User: The target is an acyl carrier protein from Coriobacteriia.

Target sequence: MFESVKDILEHYTEYEVREDSSLMGDLRLSSFDLAAIVAEFEDRFSITVDDRDIVNLVTVQDVIDYLEKKTR

Starting antibody Fv: VH: EVQLVQSGAEVKKPGSSVKVSCKASGGRFGLDVYSWVRQAPGQGLEWMGGYVPVFGGTNYAQKFQGRVTITADESTSTAYMELSSLRSEDTAVYYCARLLLMPPKTPRSSGGALDYWGQGTLVTVSS VL: DIQMTQSPSSLSASVGDRVTITCRASQSISSYLNWYQQKPGKAPKLLIYDASTLQSGVPSRFSGSGSGTDFTLTISSLQPEDFATYYCQQGLGFPLTFGQGTKLEIK

The two are predicted to dock like this:
């Protein structure tokens, strides 16, 4: 899962993607970047992201945990 | 299919403000990105700014920074654009449009295409 | 900001003609170039995105090509309903910017 998430995030950030990286802080992702990233994850993993869950996704690990829950 | 329906035409005096609404249906409002584009009579298209409802993020064209405010109300699936300190050169048709974001080829790119448009709202600024 | 320049500003053509409109960016925008059609009194309509991909419902007589700074919209056989103004737009980054437009008149 981490490698799949990293593969997408690397298109949006110049910074090293680690599991503990914060999306907006460490990776410097903008709101527009995050909207595009959500769309790519939904397409790649054939899921629907709930808007209400987004506020809880702060780090790469949070994203991994969320995607694993949605794809099980 | 996304549909965008805008509020009706307005006539305003110089120095006042206008707030145009754009009600969305058929899509996911919170994660959709909304832009506002204006067109003065006989002129081309001018991008004003964009907004991401779920994140609250904005991007305004420099020309409008300080005069434009783009907001949304998720409970009504409605985006808003407010333009203050109106001048006669602000007379234009104002469009809302959904921005389809494209995957970047480099980390700095995060733009896209405007795939669905509202019908436009004529704002006339005259004394 | 990335400036977009269209050519020609206007043109007249007959039904059945092949029409070509060009768009140049002030810096490389890769393939992030979109084309719009606007008829009088109507909102713009997306025709082509990502330089060459047709939007759903757009007739196959429309095609786009180009990469980097130079882009072309082609109508292979002009129809009466193609009377409109055409705009290019760079989608690489903010602020989004449009060409000045090309008015196509049918003779």
């Amino acid at each position: 899962m981490f490698e799949s998430v990293k593969d997408i995030l690397e298109h949006y950030t110049e910074y090293e993607v680690r599991e503990d990286s914060s999306l907006m802080g460490d990776l410097r992702l903008s709101s527009f970047d995050l909207a595009a990233i959500v769309a790519e994850f939904e397409d790649r993993f054939s899921i629907t992201v709930d808007d209400r869950d987004i506020v809880n996704l702060v780090t790469v690990q949070d994203v991994i945990d969320y995607l694993e829950k949605k794809t099980r | 299919e996304v549909q965008l329906v805008q509020s009706g035409a307005e006539v305003k005096k110089p120095g006042s403000s206008v707030k145009v609404s754009c009600k969305a249906s058929g899509g996911r409002f919170g994660l959709d990105v909304y832009s506002w584009v204006r067109q003065a009579p006989g002129q081309g298209l001018e991008w004003m700014g964009g907004y991401v409802p779920v994140f609250g993020g904005t991007n305004y064209a420099q020309k409008f920074q300080g005069r434009v405010t783009i907001t949304a109300d998720e409970s009504t699936s409605t985006a808003y654009m407010e333009l203050s300190s109106l001048r006669s050169e602000d007379t234009a048709v104002y469009y809302c449009a959904r921005l389809l974001l494209m995957p970047p080829k480099t980390p700095r790119s995060s733009g896209g295409a405007l795939d669905y448009w509202g019908q436009g709202t004529l704002v006339t600024v005259s004394s | 900001d990335i400036q977009m320049t269209q050519s020609p500003s206007s043109l007249s053509a007959s039904v059945g003609d092949r029409v070509t409109i060009t768009c140049r960016a002030s810096q490389s925008i890769s393939s992030y170039l979109n084309w719009y059609q606007q008829k009088p009194g109507k909102a713009p309509k997306l025709l082509i995105y990502d330089a060459s991909t047709l939007q759903s419902g757009v007739p196959s007589r429309f095609s786009g090509s180009g990469s980097g700074t130079d882009f072309t919209l082609t109508i292979s056989s002009l129809q009466p309903e193609d009377f409109a103004t055409y705009y290019c737009q760079q989608g690489l980054g903010f602020p989004l910017t449009f060409g000045q437009g090309t008015k196509l008149e049918i003779k």

All structures and binding effects here are computed predictions, not measurements. What does H:L31R + H:F55Y + H:M102L do?

Model: Predicted affinity is essentially unchanged, so the parent sequence stays. (H: and L: mark the antibody's heavy and light chains, each numbered sequentially; unprefixed residues are the target's.) In CDR-H1, H:Leu31 rests against Val38, Asp51 and Ile54. Arginine gives up Val38 but forms salt bridges with Glu42 and Asp51 and a hydrogen bond to the Val49 backbone. In CDR-H2, H:Tyr55 loses the phenylalanine's contact with Ala35, while H:102 makes no lasting contact either way. Gains and losses may cancel.

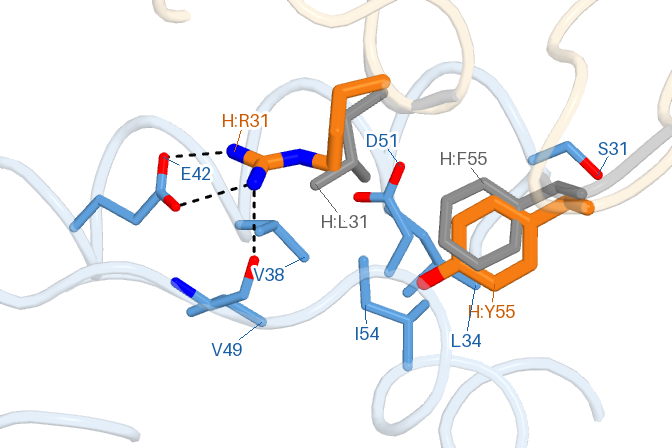
H:L31R + H:F55Y near Glu42, Asp51 and Ile54, with old side chains gray, new ones orange and target residues blue. In every panel, a dashed line is a polar contact in that particular model; a bond that most other predictions lack is treated as absent in the text.

User: What about H:G30N + H:L31H + H:G57Q?

Model: The calculation disfavors this candidate. H:Asn30 and H:His31 hydrogen-bond to Asp51, the histidine also bonds to the Val49 backbone, and H:Gln57 bonds to Ser31. These polar contacts may not repay the loss of leucine's packing against Val38 and Ile54.

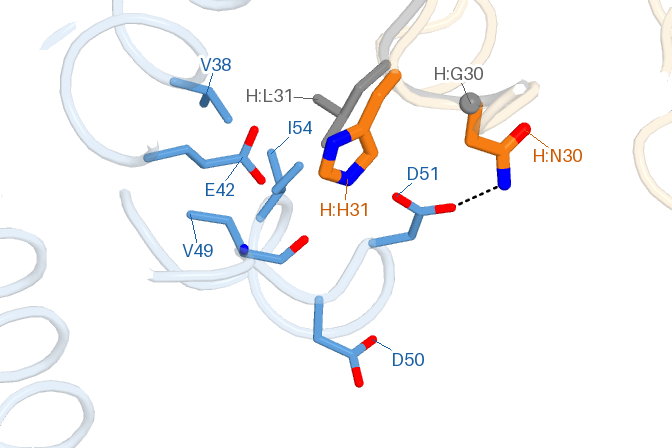
H:L31H + H:G30N beside Val38, Val49, Asp51 and Ile54.

User: And H:R28K + L:L92Y?

Model: The pair is predicted to be tolerated, without displacing the parent sequence. Lysine preserves both the arginine's salt bridge to Glu42 and its hydrogen bond to the Val49 backbone, so either long, positive side chain seems to serve. L:92, in CDR-L3, has no persistent target contact before or after.

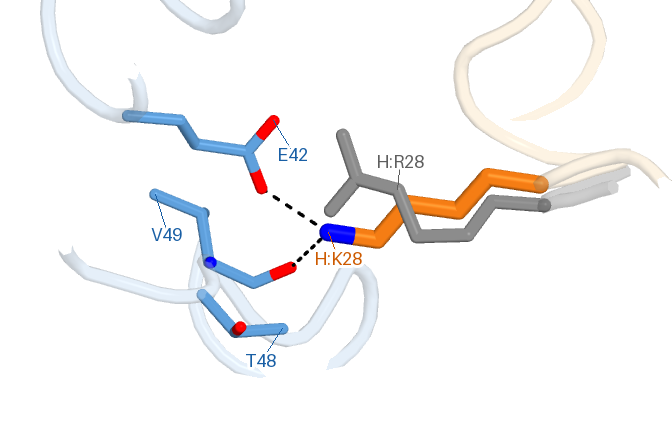
H:R28K with Glu42, Thr48 and Val49.

User: How does H:R28Y + H:P103R fare?

Model: Predicted affinity is lower. H:Tyr28 keeps the Val49 backbone bond but has no charge to pair with Glu42, and H:Leu31 loses touch with Asp51. In CDR-H3, H:Arg103 adds a salt bridge to Glu40, where proline only packs. That apparently cannot offset the losses, and removing proline may also loosen the loop.

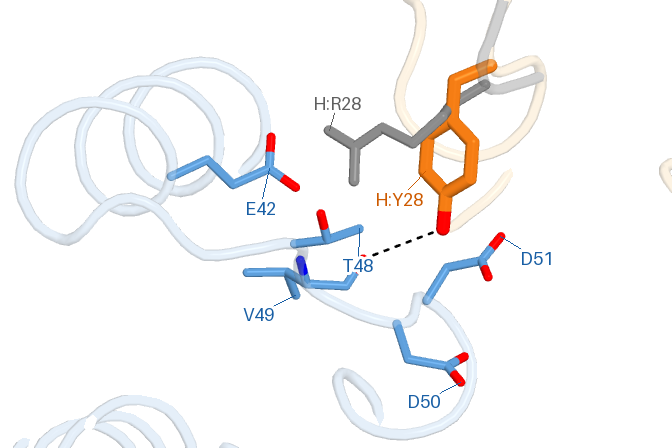
H:R28Y near Glu42, Val49 and Asp51.

User: What happens with H:L31F + H:F55Y + H:G57R?

Model: It underperforms badly in silico, and no reliable binding pose emerges. Tyrosine at H:55 is tolerated in the first candidate, so suspicion falls on the other changes. Phenylalanine may crowd leucine's place by Val38 and Ile54, or arginine may not fit where H:Gly57 skims Ser31 and Phe32.

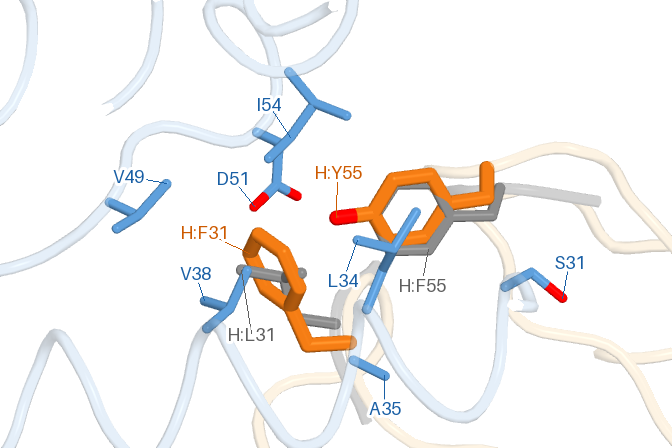
H:F55Y + H:L31F with Ser31, Leu34, Val38 and Ile54.

User: Take H:V33T + H:P107Y + L:F94Y.

Model: These changes are predicted to be damaging. H:Thr33 and L:Tyr94 still meet Phe32, but each brings a hydroxyl to a group that was nonpolar. In CDR-H3, H:Tyr107 lies against His11, abandoning proline's contacts with Thr13 and Glu14. Either effect could outweigh the contacts gained elsewhere with Ser31, Ala35 and Val49.

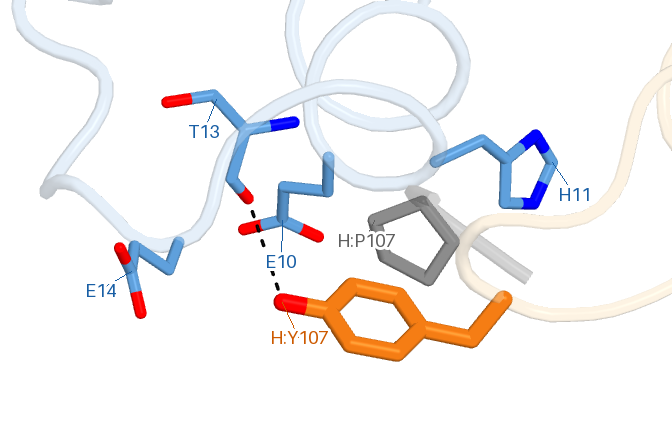
H:P107Y near His11, Thr13 and Glu14, with the old binder laid onto the new pose.

User: And H:F55V + H:P104L + L:F94Y?

Model: Predicted affinity is much lower, and the complex cannot be modelled with confidence. In the parent sequence, H:Phe55 covers Ser31, Leu34, Ala35 and Ile54, H:Pro104 sits on His11 and Tyr12, and L:Phe94 meets Phe32. Disturbing all these patches together may be too much, but no single change can be blamed.

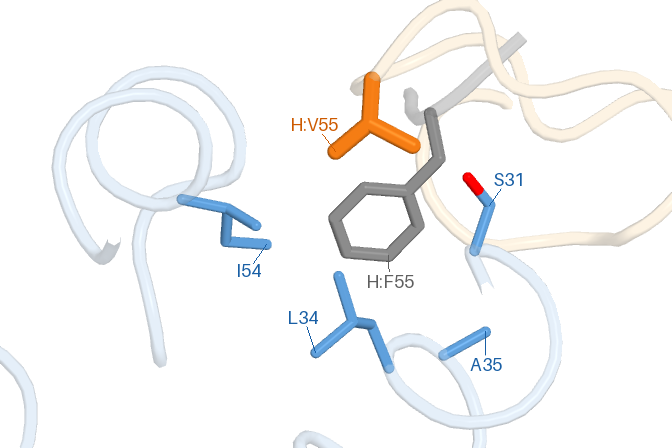
H:F55V beside Ser31, Leu34, Ala35 and Ile54.

User: What does H:L31R + H:P53V + L:L92Y give?

Model: It outperforms the parent sequence in silico and replaces it. H:Arg31 trades leucine's Val38 contact for a Glu42 salt bridge and a Val49 backbone bond, still lying against Asp51 and Ile54. A long side chain with a positive tip suits this partly greasy, partly acidic patch. The H:Ser110 backbone gains a bond to Asp33, while H:Phe55 loses Ala35. Neither H:53 nor L:92 holds a steady contact, but H:L31R brings no net gain in the first candidate, so its companions may matter indirectly.

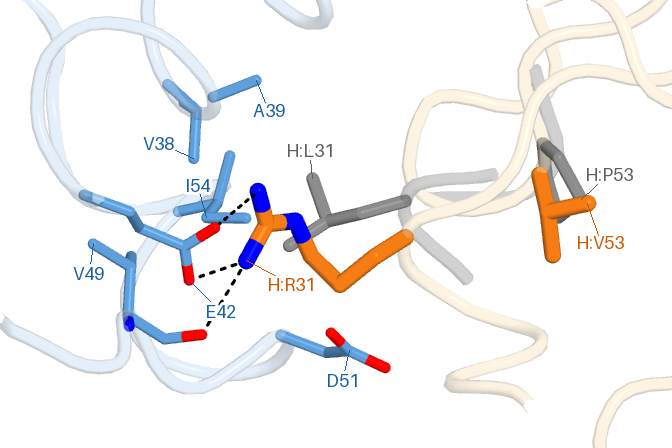
H:L31R + H:P53V with Val38, Glu42, Val49, Asp51 and Ile54.

User: From there, what about H:G30S + H:F55Y + H:G56E?

Model: Predicted affinity is higher, making this the parent sequence. H:Ser30 donates a hydrogen bond to Asp51, which glycine only grazes. H:Tyr55 retains the packing on Ser31, Leu34 and Ile54, and H:Glu56 makes no stable contact. Elsewhere, H:Val54 leaves Asp51, and the H:Ser110 bond to Asp33 shifts from backbone to side chain. Framework H:Glu74 also no longer sits near Asp51, so relief of charge repulsion may contribute alongside the new bond.

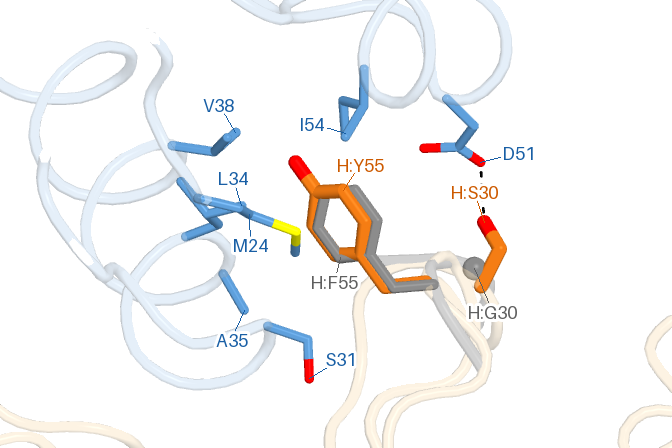
H:F55Y + H:G30S near Ser31, Leu34, Asp51 and Ile54.

User: And H:S30L + H:Y55T?

Model: The calculation sees little difference, and the parent sequence is kept. H:Leu30 packs against Asp51 instead of hydrogen-bonding to it. H:Thr55 bonds to Ser31 but no longer reaches Leu34 or Ile54, and H:Arg31 loses its packing on Asp51 and Ile54. The contacts don't explain why this costs so little, but neither the serine nor the ring appears indispensable.

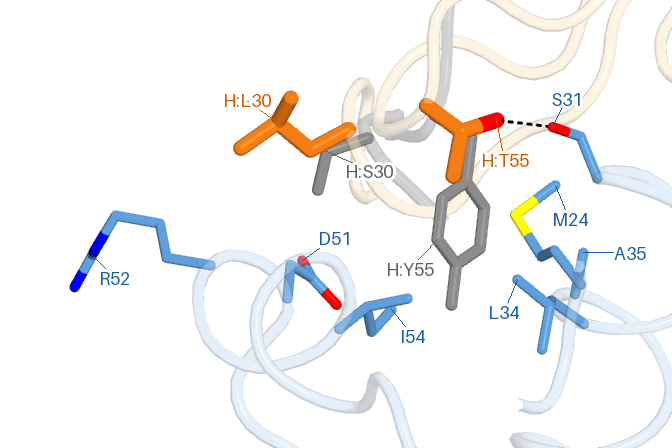
H:Y55T + H:S30L with Ser31, Leu34, Asp51 and Ile54.

User: How about H:V33F + H:G57L?

Model: This pair is strongly disfavored by the calculation, leaving no trustworthy pose. H:Val33 packs against Phe32, and H:Gly57 lies just beside Ser31 and Phe32. Both changes add bulk around the same target ring, so crowding is a plausible cause.

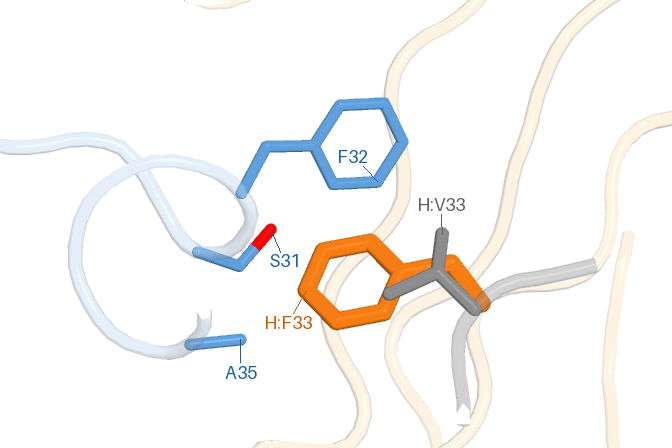
H:V33F beside Ser31, Phe32 and Ala35.

User: What comes of H:V52I + H:P107H + L:F94V?

Model: Predicted affinity is far lower. H:Ile52 keeps Phe32 but exchanges Ser31 for Ala35, H:His107 retains proline's contacts with Thr13 and Glu14, and L:Val94 still reaches Phe32. A smaller side chain covering Phe32 and the return of H:Glu74 near Asp51 may both hurt, though the contacts hardly explain so large a drop.

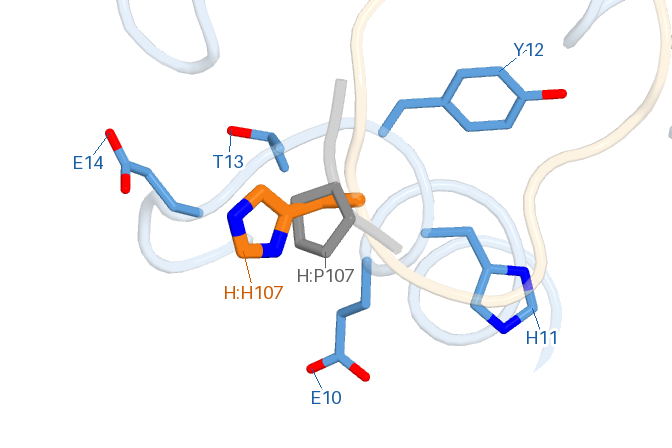
H:P107H near His11, Thr13 and Glu14.

User: And H:R31S + H:G57N + L:F94R?

Model: The combination is predicted to be severely damaging, with no dependable pose. Serine is too short and lacks the charge to replace H:Arg31, which pairs with Glu42 and Asp51 in the parent sequence. The other changes fill the glycine's space and put a charge beside Phe32, so each could contribute.

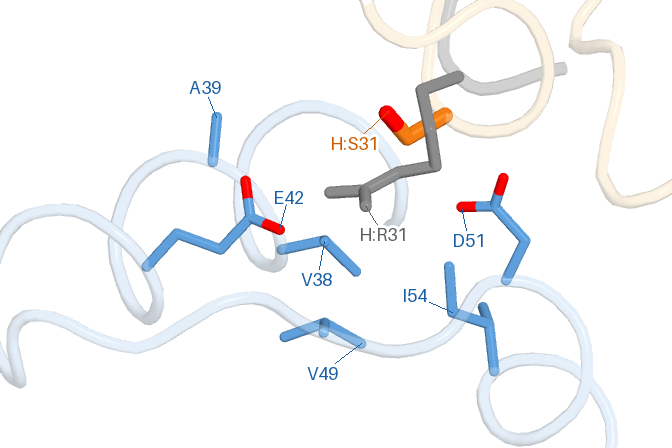
H:R31S with Glu42, Val49, Asp51 and Ile54.

User: What about H:G57R + H:N59F + H:L99I?

Model: It underperforms by a wide margin in silico, and its placement on the target is uncertain. H:Asn59 and H:Leu99 both contact Phe32, with H:Gly57 close by. Larger side chains in CDR-H2 and altered branching in CDR-H3 may spoil the fit around that ring.

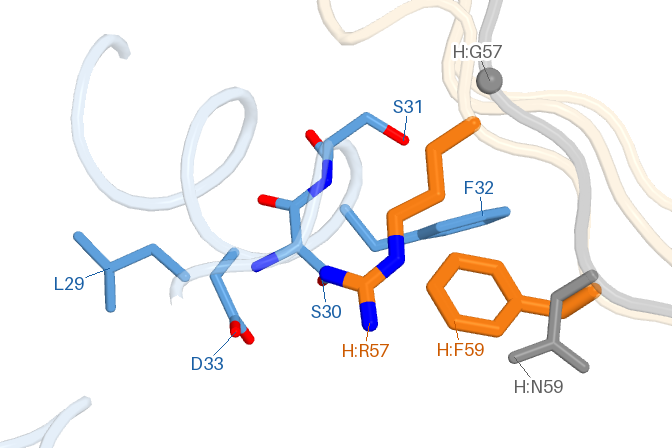
H:G57R + H:N59F near Ser31, Phe32 and Asp33, with the variant laid onto the earlier design's pose.

User: How does H:L100R + H:S110I do?

Model: The calculation favors it, and it becomes the parent sequence. In CDR-H3, H:Ser110 hydrogen-bonds to Asp33 and packs against it. Isoleucine forfeits that bond but spans Tyr12, Phe32 and Asp33, while H:Pro107 gains His11. Burying nonpolar surface against the aromatic rings plausibly outweighs the lost bond. H:Arg100 has no regular contact, though its charge could help near this acidic target.

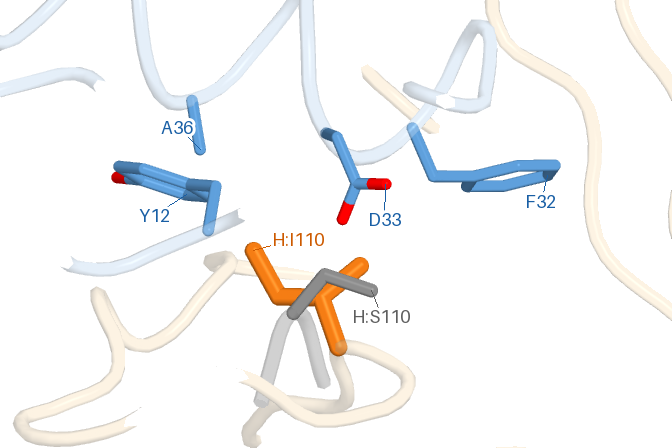
H:S110I with Tyr12, Phe32, Asp33 and Ala36.

User: And H:Y34F + H:K105E + H:R108G?

Model: Predicted affinity stays about level, so the parent sequence stands. H:34 has no sustained contact, while H:Lys105 and H:Arg108 only brush His11 and Asp33, respectively. Glutamate loses that touch, and glycine just skims Tyr12. H:Pro104 and H:Pro107 let go of His11, H:Ile110 leaves Asp33, and H:Ser30 adds packing on Asp51. These peripheral positive charges seem to contribute little.

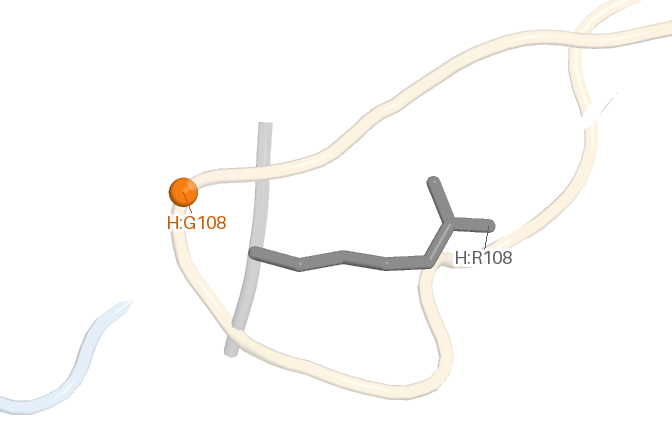
H:R108G, with no target residue close enough to be drawn.

User: What does H:V33R + H:N59Y + H:P103Y do?

Model: Predicted affinity is sharply lower. H:Tyr103 keeps Glu40 and adds hydrogen bonds to Asp43 and the Ala39 backbone. However, H:Arg33 loses valine's contact with Phe32 and only grazes Ala35, while H:Leu101 also leaves Phe32 and H:Pro107 leaves His11. Although H:Tyr59 and H:Leu99 touch Phe32, disruption of its nonpolar surroundings probably outweighs the new bonds.

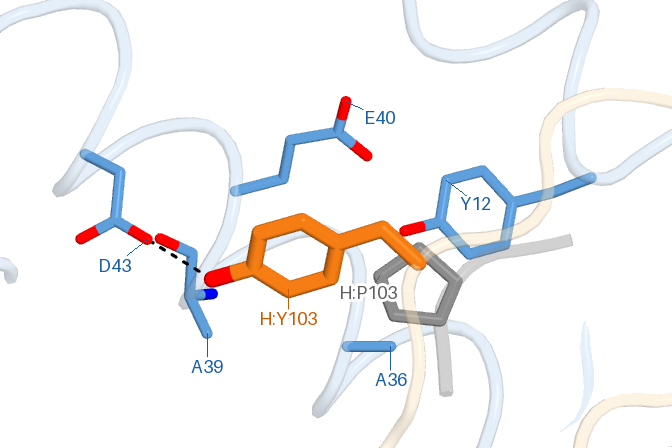
H:P103Y beside Ala39, Glu40 and Asp43.

User: Which design is best overall, and what does this target want?

Model: The best carries H:G30S + H:L31R + H:P53V + H:F55Y + H:G56E + H:L100R + H:S110I + L:L92Y. Its predicted affinity is much higher than the starting antibody's, and its interface is modelled with confidence.

Final sequence: VH: EVQLVQSGAEVKKPGSSVKVSCKASGGRFSRDVYSWVRQAPGQGLEWMGGYVVVYEGTNYAQKFQGRVTITADESTSTAYMELSSLRSEDTAVYYCARLRLMPPKTPRSIGGALDYWGQGTLVTVSS VL: DIQMTQSPSSLSASVGDRVTITCRASQSISSYLNWYQQKPGKAPKLLIYDASTLQSGVPSRFSGSGSGTDFTLTISSLQPEDFATYYCQQGYGFPLTFGQGTKLEIK

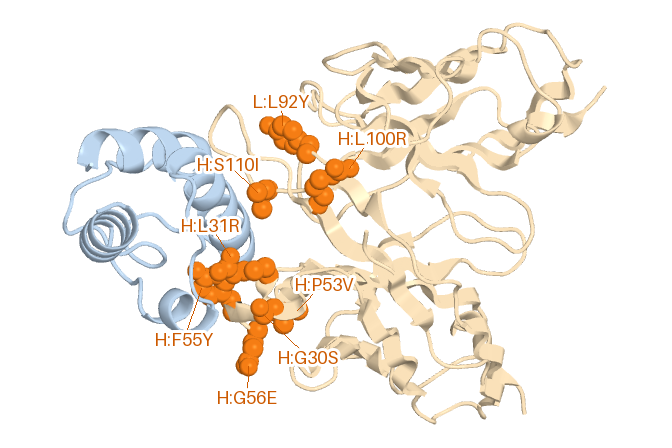
The whole final complex, with the target pale blue, the binder pale orange and side chains that differ from the start as orange spheres.

The predictions favor a close, largely nonpolar fit around Phe32, supplied by H:Val33, H:Val52, H:Asn59, H:Leu101 and L:Phe94, with H:Ile110 extending it to Tyr12. They also favor long, positive side chains facing Glu42 and Asp51: arginine or lysine at H:28 and arginine at H:31. H:Ser30 bonds to Asp51 and H:Tyr55 covers Leu34 and Ile54, though leucine and threonine there are tolerated together. Prolines at H:103, H:104 and H:107 hold CDR-H3 against Glu40 and the stretch from His11 to Glu14.

Every candidate that replaces H:Gly57, H:Val33, L:Phe94 or one of those prolines is disfavored, although always alongside other changes. The calculations therefore argue for keeping them, and against crowding Phe32, placing charge against its ring, or giving up its packing for extra polar bonds elsewhere.